Q: Arginine stands out at this site, recurring along the helices of a SciE type virulence protein from Acetobacter. The target sequence is: MTADSAAAVSEAFRKGEPERAAELAAAAVRAAPTDSRVRFTFFEMLLFSAQLERADRVLDTLQAMDTQAAVYVAECRQLLRAEIIRQQYWSSCREPEFVGEASKSQLLCLRAHAELRSGDETLAAKTAGEAEGFRDTVSGKAGAEVFADFRDADDLCDGSLEILTTTGRYFQIPFSRIERAEFHEAKCYRDLYWRRCELSVQGGPDGVVYVPVLYGCTAELTVDSPERGKLLTGQLTEWTEGPLVRGIGQKLFLAGEEGLPVLDVGTLMFGA

The starting design, a 68-residue minibinder, is: MSEENMTEEEKKYKEMFEIAIEALKSDKWENEFSEEDKELVTEILLYEIDVDDFYDDFKEIKKKVEKE

Predicted complex (target, then binder):
């Protein structure tokens, strides 16, 4: 990719114009169709422009054309598989996986989500309130800052961290089961879509997982929004109106009373 | 068994994709394909063109890939 082409894609992305960034990345592929690195940037812009099916097909091309990229492509494919399952949970109630049995709070969140998808927001809000009542408070530190409780600001995943594995699986893990979460600095556009995180879980495996940056219904809820581009690139967070609060755009955690956007997280230590 | 359940459209797509990859990886890519052929290969691998509109064009590209 030329310096001018890379700068143009970066500028469009920074402006919250992911569809334009994808068009510019496609133009860069046309100028260098055998260059795998250029095609990887196109793949990444397709993620941000909510073109997941097309992104998956671009991975087919990368796998077929570049044997030296095989490990990285396989990883991307597994993360995309997990993301598609996650999208299906949020759009149509395909169940996530849990570490062991789902907690009572997690099961109530699943029910609240199903009630919302069936059109009964009032009942969903009541069920989500019950889920919050069963959610364990979790103290800890975000860097040097101590908090007495930690949750996602979204009412349907308030007590759980969403994670994607490099084995193509989507989990919801209660914050009360997490010992440590170390988020790594972004090194590419993909890392701004799925944050790389070294996670230690009580009674589960320790390892590298990926935390989705966007709330799962962002693309669906923003089809006609004038802020769609900023929401899809994680540069903005918005909230649904009504008794049930759902996030749109970049995930926001609540560390005590302080908001902590997922892109700003460093190291989280839970428990005493 | 998956091939037995593929639609005719899916079979055409798979064939076009395979032809495009063969062309892109061919020693002939730089010097022996017309600009029109290169454009078609590039566009299907960007997923910008329709299977039904260009299937016959890819059959012609296949013949070129296979020639000495």
């Amino acid at each position: 990719m030329t310096a001018d082409s890379a700068a143009a894609v970066s500028e469009a992305f920074r402006k919250g114009e992911p569809e334009r960034a994808a068009e510019l990345a496609a133009a860069a592929v046309r100028a260098a169709p055998t260059d795998s690195r250029v095609r990887f940037t196109f793949f990444e812009m397709l993620l941000f422009s909510a073109q997941l099916e097309r992104a998956d097909r671009v991975l087919d091309t990368l796998q077929a054309m570049d044997t030296q990229a095989a490990v990285y492509v396989a990883e991307c494919r597994q993360l995309l598989r997990a993301e598609i399952i996650r999208q299906q949970y949020w759009s149509s109630c395909r169940e996530p996986e849990f570490v062991g049995e789902a907690s009572k709070s997690q099961l109530l969140c699943l029910r609240a989500h199903a009630e919302l998808r069936s059109g009964d927001e009032t009942l969903a809000a009541k069920t989500a309130g019950e889920a919050e009542g069963f959610r364990d408070t979790v103290s800890g530190k975000a860097g040097a800052e101590v908090f007495a409780d930690f949750r996602d600001a979204d009412d349907l995943c308030d007590g759980s961290l969403e994670i994607l594995t490099t084995t193509g699986r989507y989990f919801q893990i209660p914050f009360s089961r997490i010992e440590r979460a170390e988020f790594h600095e972004a090194k590419c556009y993909r890392d701004l879509y799925w944050r790389r995180c070294e996670l230690s879980v009580q009674g589960g495996p320790d390892g590298v997982v990926y935390v989705p940056v966007l709330y799962g219904c962002t693309a669906e809820l923003t089809v006609d929004s004038p802020e769609r581009g900023k929401l899809l690139t994680g540069q903005l967070t918005e909230w649904t109106e009504g008794p049930l609060v759902r996030g749109i755009g970049q995930k926001l955690f609540l560390a005590g009373e302080e908001g902590l956007p997922v892109l700003d997280v460093g190291t989280l230590m839970f428990g005493a | 068994m998956s091939e037995e359940n593929m639609t005719e459209e899916e079979k055409k797509y798979k064939e076009m994709f395979e032809i495009a990859i063969e062309a892109l990886k061919s020693d002939k890519w730089e010097n022996e394909f017309s600009e029109e052929d290169k454009e078609l290969v590039t566009e299907i691998l960007l997923y910008e063109i329709d299977v039904d509109d260009f299937y016959d064009d890819f059959k012609e590209i296949k013949k070129k890939v296979e020639k000495e």

How do they meet?

A: All structures and outcomes here come from computation, not experiment. The binder's first helix lies against a target surface that includes Thr61, Ala64 and Met65. Its second helix and the following loop meet the target's Arg30, Arg54 and Arg57.

Q: The binder's loop residue Tyr47 rests against target Arg57 and Val58, hydrogen bonding to Thr61 and the Arg57 backbone. If Y47E were the only difference, would binding remain the same?

A: No, it is predicted to increase. Glu47 lies against target Arg54 and Arg57 and forms a salt bridge with the latter, while binder Phe17 shifts from target Asp60 and Thr61 to Arg57. A negative charge probably suits these arginines better than a neutral ring. This design becomes the current lead.

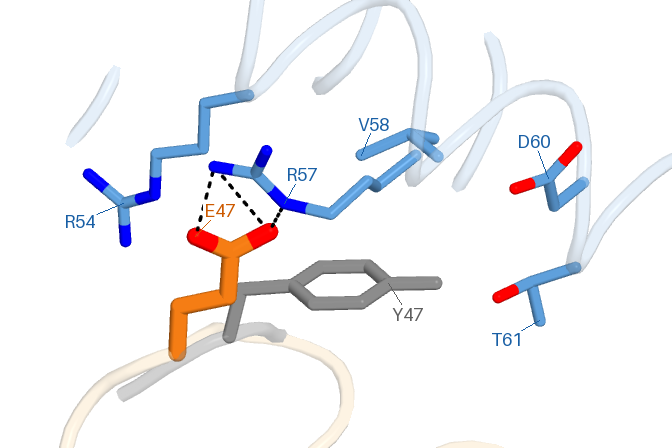
Y47E, with the old side chain in gray, the new in orange, and target Arg54, Arg57, Val58, Asp60 and Thr61 in blue. The close-ups each come from a single predicted structure, whose polar contacts are dashed; the text goes by what most predictions agree on, which may be fewer bonds.

Q: In the binder, loop residue Trp29 touches target Pro33 and Thr34, second-helix Thr42 touches Arg30, and Glu47 pairs with Arg57. Weaker or stronger: the binder with W29S/T42F/E47Q?

A: Much weaker, by prediction. No reliable bound arrangement emerges. Losing a broad ring, adding bulk or removing a charge could each be responsible.

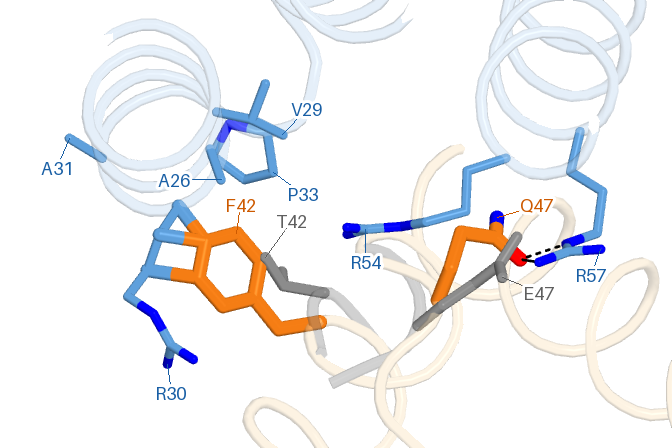
T42F and E47Q, with target residues including Arg30, Pro33, Arg54 and Arg57.

Q: On the binder's first helix, Ile21 meets target Thr61, and Leu24 meets Pro33 and Met65. Predict the outcome for complex formation of I21L/L24W/E47K, which also replaces Arg57's partner.

A: It is predicted to be strongly disfavoured, with the binder's placement uncertain. Lysine may repel the arginines and tryptophan may crowd its patch, but these effects cannot be separated.

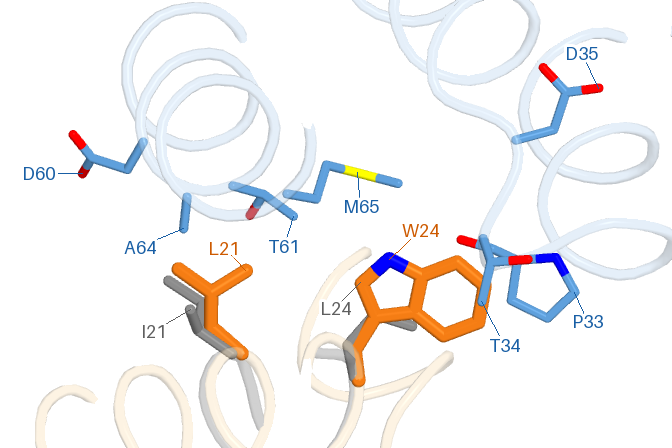
L24W and I21L laid onto the earlier pose, near target Pro33, Thr34, Thr61 and Met65.

Q: L24I/L45M/E48D alters that same Leu24, second-helix Leu45, which grazes target Arg39 and Thr61, and loop residue Glu48, which forms salt bridges with target Arg30 and Arg54. Would poorer binding than the current lead's be expected?

A: Yes, much weaker binding is predicted, and no dependable complex appears. Each change keeps its chemical class, so side-chain shape or reach seems to matter at one or more of these positions.

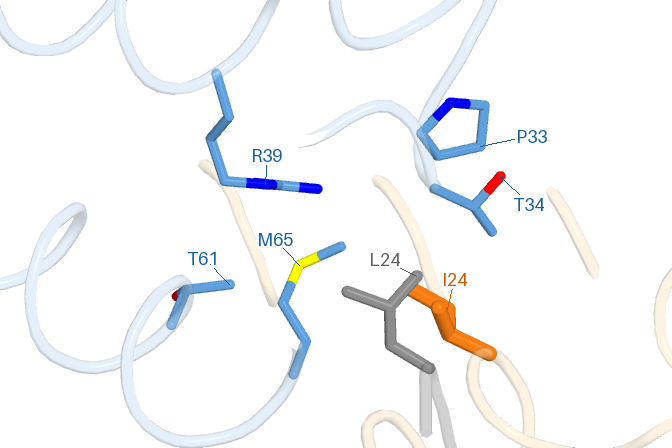
L24I, with target Pro33, Thr34, Arg39, Thr61 and Met65.

Q: L45Y changes only the leucine that brushes target Arg39 and Thr61. Is it a gain, a loss or neutral for binding?

A: A large predicted loss. The binder has no clear docking position. Tyrosine may be too bulky here, which suggests that light contact need not mean spare room.

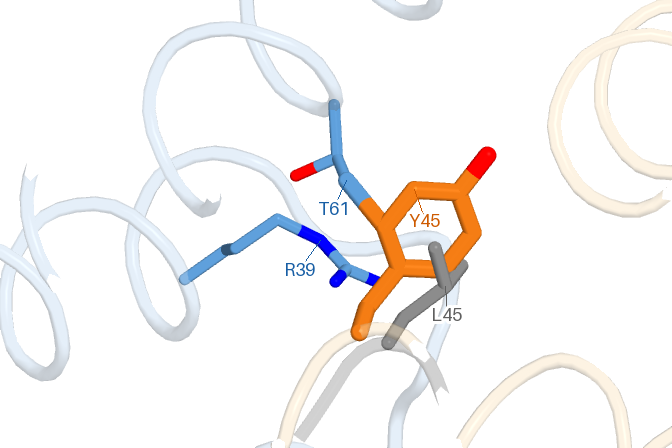
L45Y, with target Arg39 and Thr61.

Q: Binder Glu48 pairs with target Arg30 and Arg54. If E48K were the only difference from the current lead, would binding stay the same?

A: No, it is expected to fall sharply, and no convincing complex forms. The likely cause is that a positive side chain turns attraction to the arginines into repulsion.

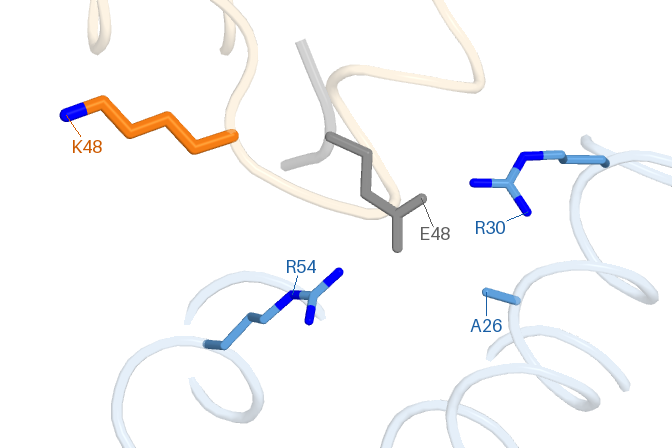
E48K laid onto the earlier pose, with target Ala26, Arg30 and Arg54.

Q: E48Y replaces that same bridging glutamate with a ring. Weaker or stronger?

A: Weaker, in the prediction. Tyr48 makes no lasting target contact, and binder Glu47 stops resting against Arg54, although binder Ile21, Leu24 and Leu45 gain contacts with target Ala64, Thr34 and Thr61, respectively. Tyrosine forfeits the salt bridges without adding positive charge, perhaps explaining why it costs less than lysine.

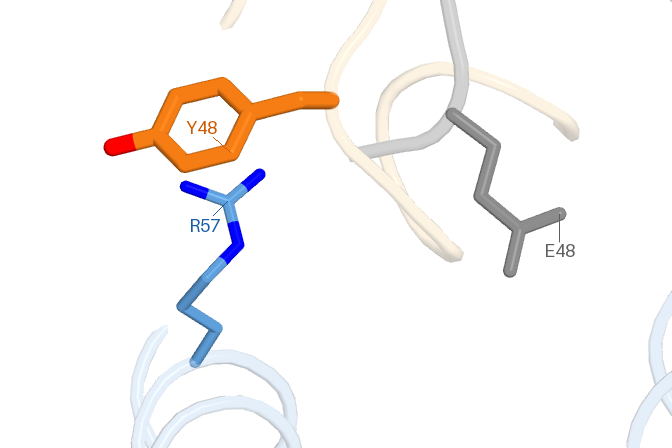
E48Y, with the old binder laid onto the new pose and target Arg57 drawn.

Q: Glu43, on the binder's second helix, lies against target Arg30 and forms a salt bridge with it. What is the prediction for complex formation with E43Q?

A: It is predicted to be strongly disfavoured, leaving no trustworthy placement. Glutamine is nearly the same size as glutamate, so the missing charge is the likely reason.

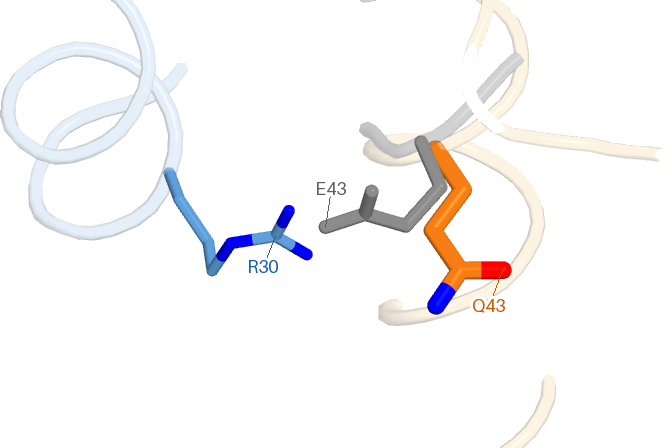
E43Q, with target Arg30.

Q: V41I/K59L/E66N changes Val41 in the binder's second helix and Lys59 and Glu66 in its third, none in steady contact with the target. Would this design be expected to bind less well than the current lead?

A: No, better binding is predicted. The new residues make no lasting target contact either, and binder Leu24 loses touch with target Pro33, so the contacts do not explain the gain. All three changes pass into the current lead.

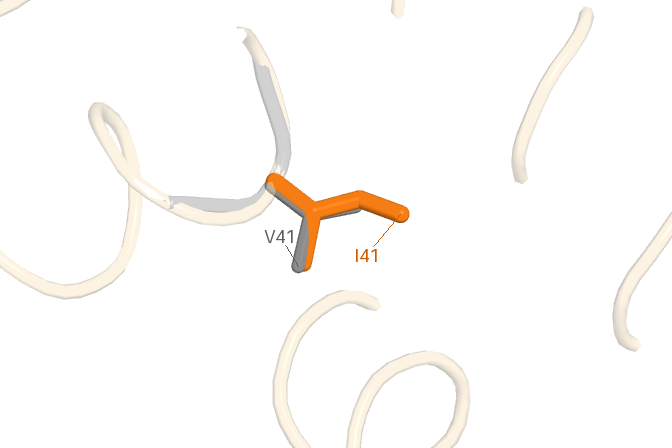
V41I, with no target residue close enough to draw.

Q: M1K/Y13E/I44F alters the binder's N terminus, first helix and second helix. Tyr13 touches target Arg57 in the starting design, but none of the three holds a target contact in the current lead. Gain, loss or neutral?

A: A predicted gain. The replacements do not engage the target, but binder Phe17 leaves target Arg57 for Asp60, Thr61 and Ala64, and binder Ile21 loses contact with Asp60. The first helix may sit differently, though no single change can take the credit. The current lead now includes all three.

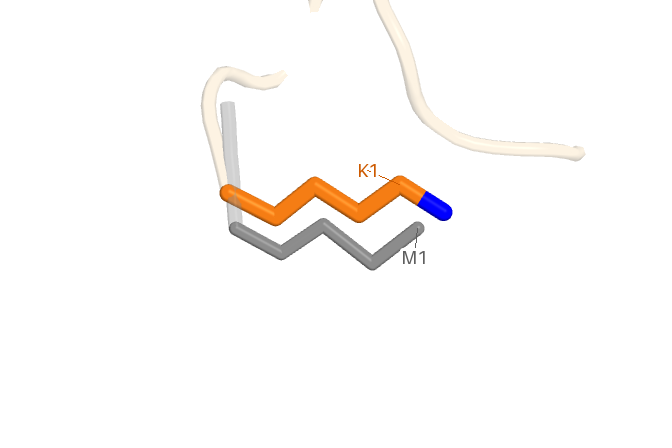
M1K, with the old binder laid onto the new pose and no target residue near enough to draw.

Q: Asp52, in the binder's third helix, has no regular partner on the target. With D52L as the only difference, would binding remain the same?

A: Yes, it is predicted to stay about the same. Leucine finds no partner either, which probably explains the indifference. The change is not kept.

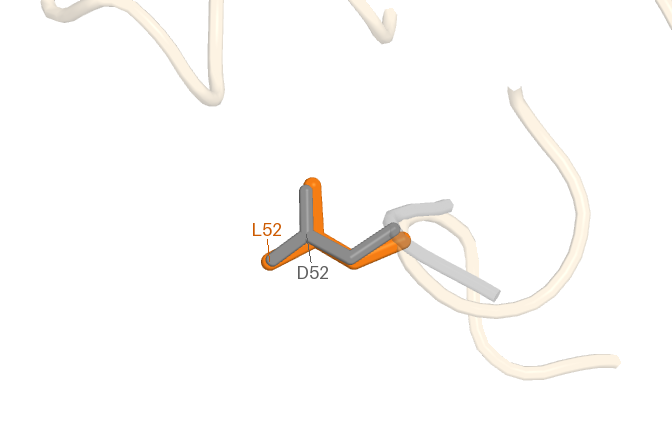
D52L, with no target residue within drawing distance.

Q: Binder Leu24 now touches target Pro33, Thr34 and Met65, and Glu43 pairs with Arg30. Second-helix Leu46 nestles among target Ala26, Val29, Arg30 and Phe42, its backbone hydrogen bonding to Arg54. Weaker or stronger with L24F/E43I/L46Y?

A: Far weaker, as modelled, with no well-defined complex. Losing the Glu43 charge may be enough, judging from E43Q, and the rings may also overfill the leucines' spaces.

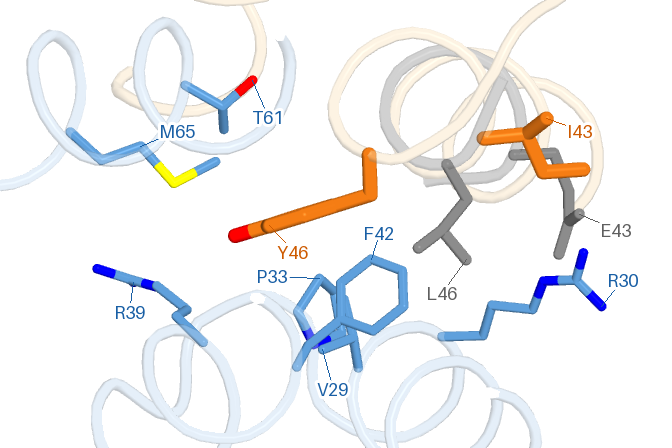
L46Y and E43I, with target residues including Val29, Arg30, Arg39 and Phe42.

Q: The binder's loop residues Glu32 and Phe33 and second-helix Glu36 lack persistent target contacts. Predict the effect of E32V/F33L/E36R on complex formation.

A: It is predicted to be essentially unaffected. The replacements also form no lasting contacts, presumably because they lie outside the interface. The current lead stands.

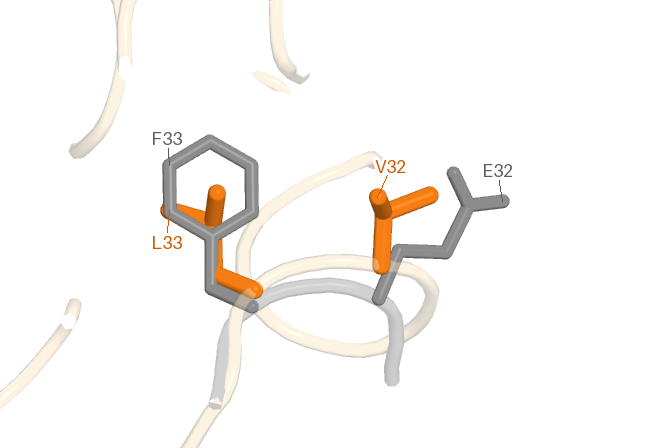
E32V and F33L, with no target residue close enough to show.

Q: Would poorer binding be expected from E36R alone, at that same unengaged glutamate?

A: No, comparable binding is expected. Arg36 has no steady target partner, so reversing a charge seems tolerable away from the target's arginines. It is not carried forward.

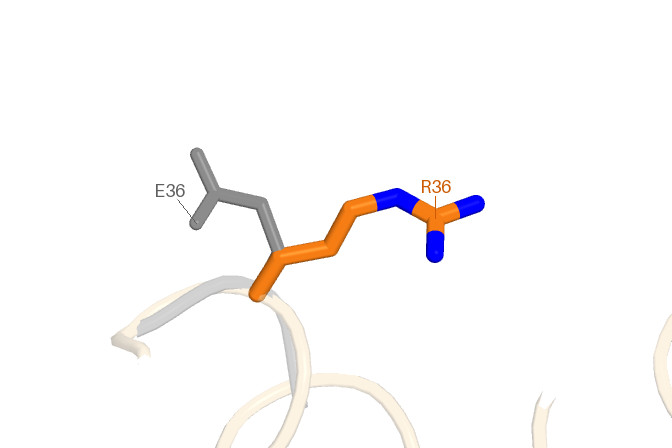
E36R, with no target residue near enough to show.

Q: Binder Trp29 lies against target Pro33 and Thr34. How would you label W29L for binding: gain, loss or neutral?

A: A large predicted loss. Leu29 only skims Thr34. Binder Leu24 also loses target Thr34 and Met65, and binder Thr42 loses Pro33. The broad tryptophan ring probably both covers this target loop and supports the neighbouring contacts.

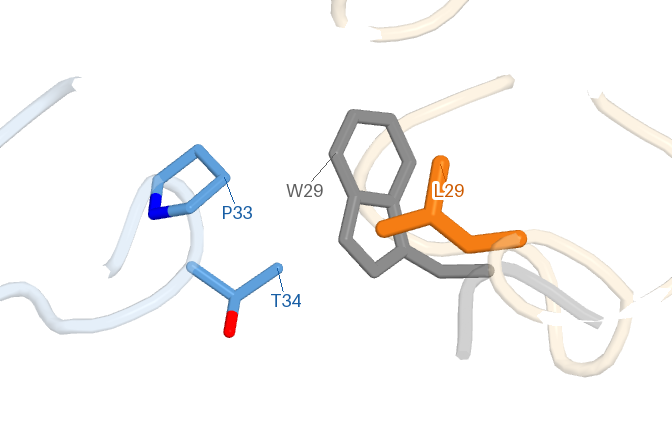
W29L, with target Pro33 and Thr34.

Q: Binder Leu24 meets target Pro33, Thr34 and Met65, loop residue Glu30 has no stable contact, and Leu46 fills the patch by target Val29 and Phe42. With L24R/E30Q/L46P, would binding remain the same?

A: No, it is predicted to drop steeply, with no credible bound arrangement. Arginine brings charge to a largely nonpolar contact and proline may distort the second helix, but neither effect is isolated.

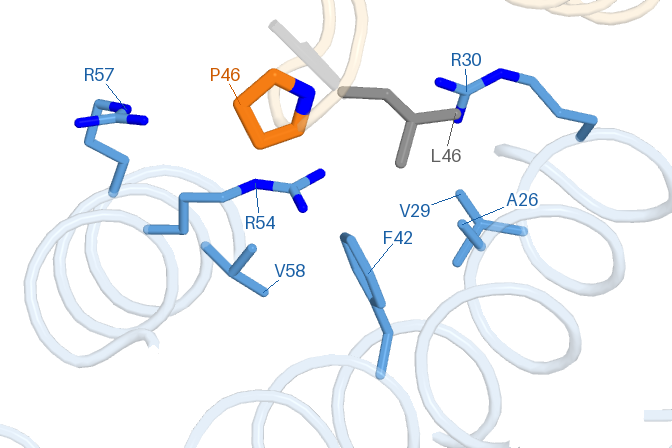
L46P, with target residues including Ala26, Val29, Arg30, Phe42 and Arg54.

Q: Which design is best overall?

A: The one carrying M1K/Y13E/V41I/I44F/Y47E/K59L/E66N, which has a confidently modelled interface and is predicted to bind far better than the start. Its sequence is: KSEENMTEEEKKEKEMFEIAIEALKSDKWENEFSEEDKELITEFLLEEIDVDDFYDDFLEIKKKVNKE

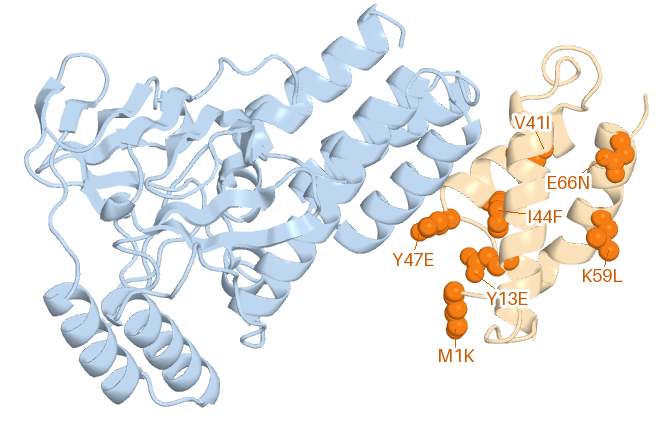
The whole final complex, with the target pale blue, the binder pale orange and the side chains that differ from the start as orange spheres.

Q: What does this target want from a binder?

A: The predictions favour glutamates facing its arginines. In the final design, binder Glu43 pairs with target Arg30, Glu47 with Arg54 and Arg57, and Glu48 with Arg54. They also favour a broad ring at binder position 29, over target Pro33 and Thr34, and leucine over tyrosine at 45. Single changes support each of these preferences.

Nonpolar binder residues supply much of the rest: Leu46 by target Val29 and Phe42, Leu24 by Pro33 and Met65, and Phe17 and Ile21 by Thr61 and Ala64. Binder Lys25 adds a hydrogen bond to the Ala64 backbone. None of these is changed alone, so their exact requirements are less certain.

The predictions argue against neutralising or reversing the interface glutamates, shrinking Trp29 and, more tentatively, putting rings, charges or proline in place of Leu24 and Leu46. Positions outside the interface appear more forgiving, and some combinations there improve predicted binding.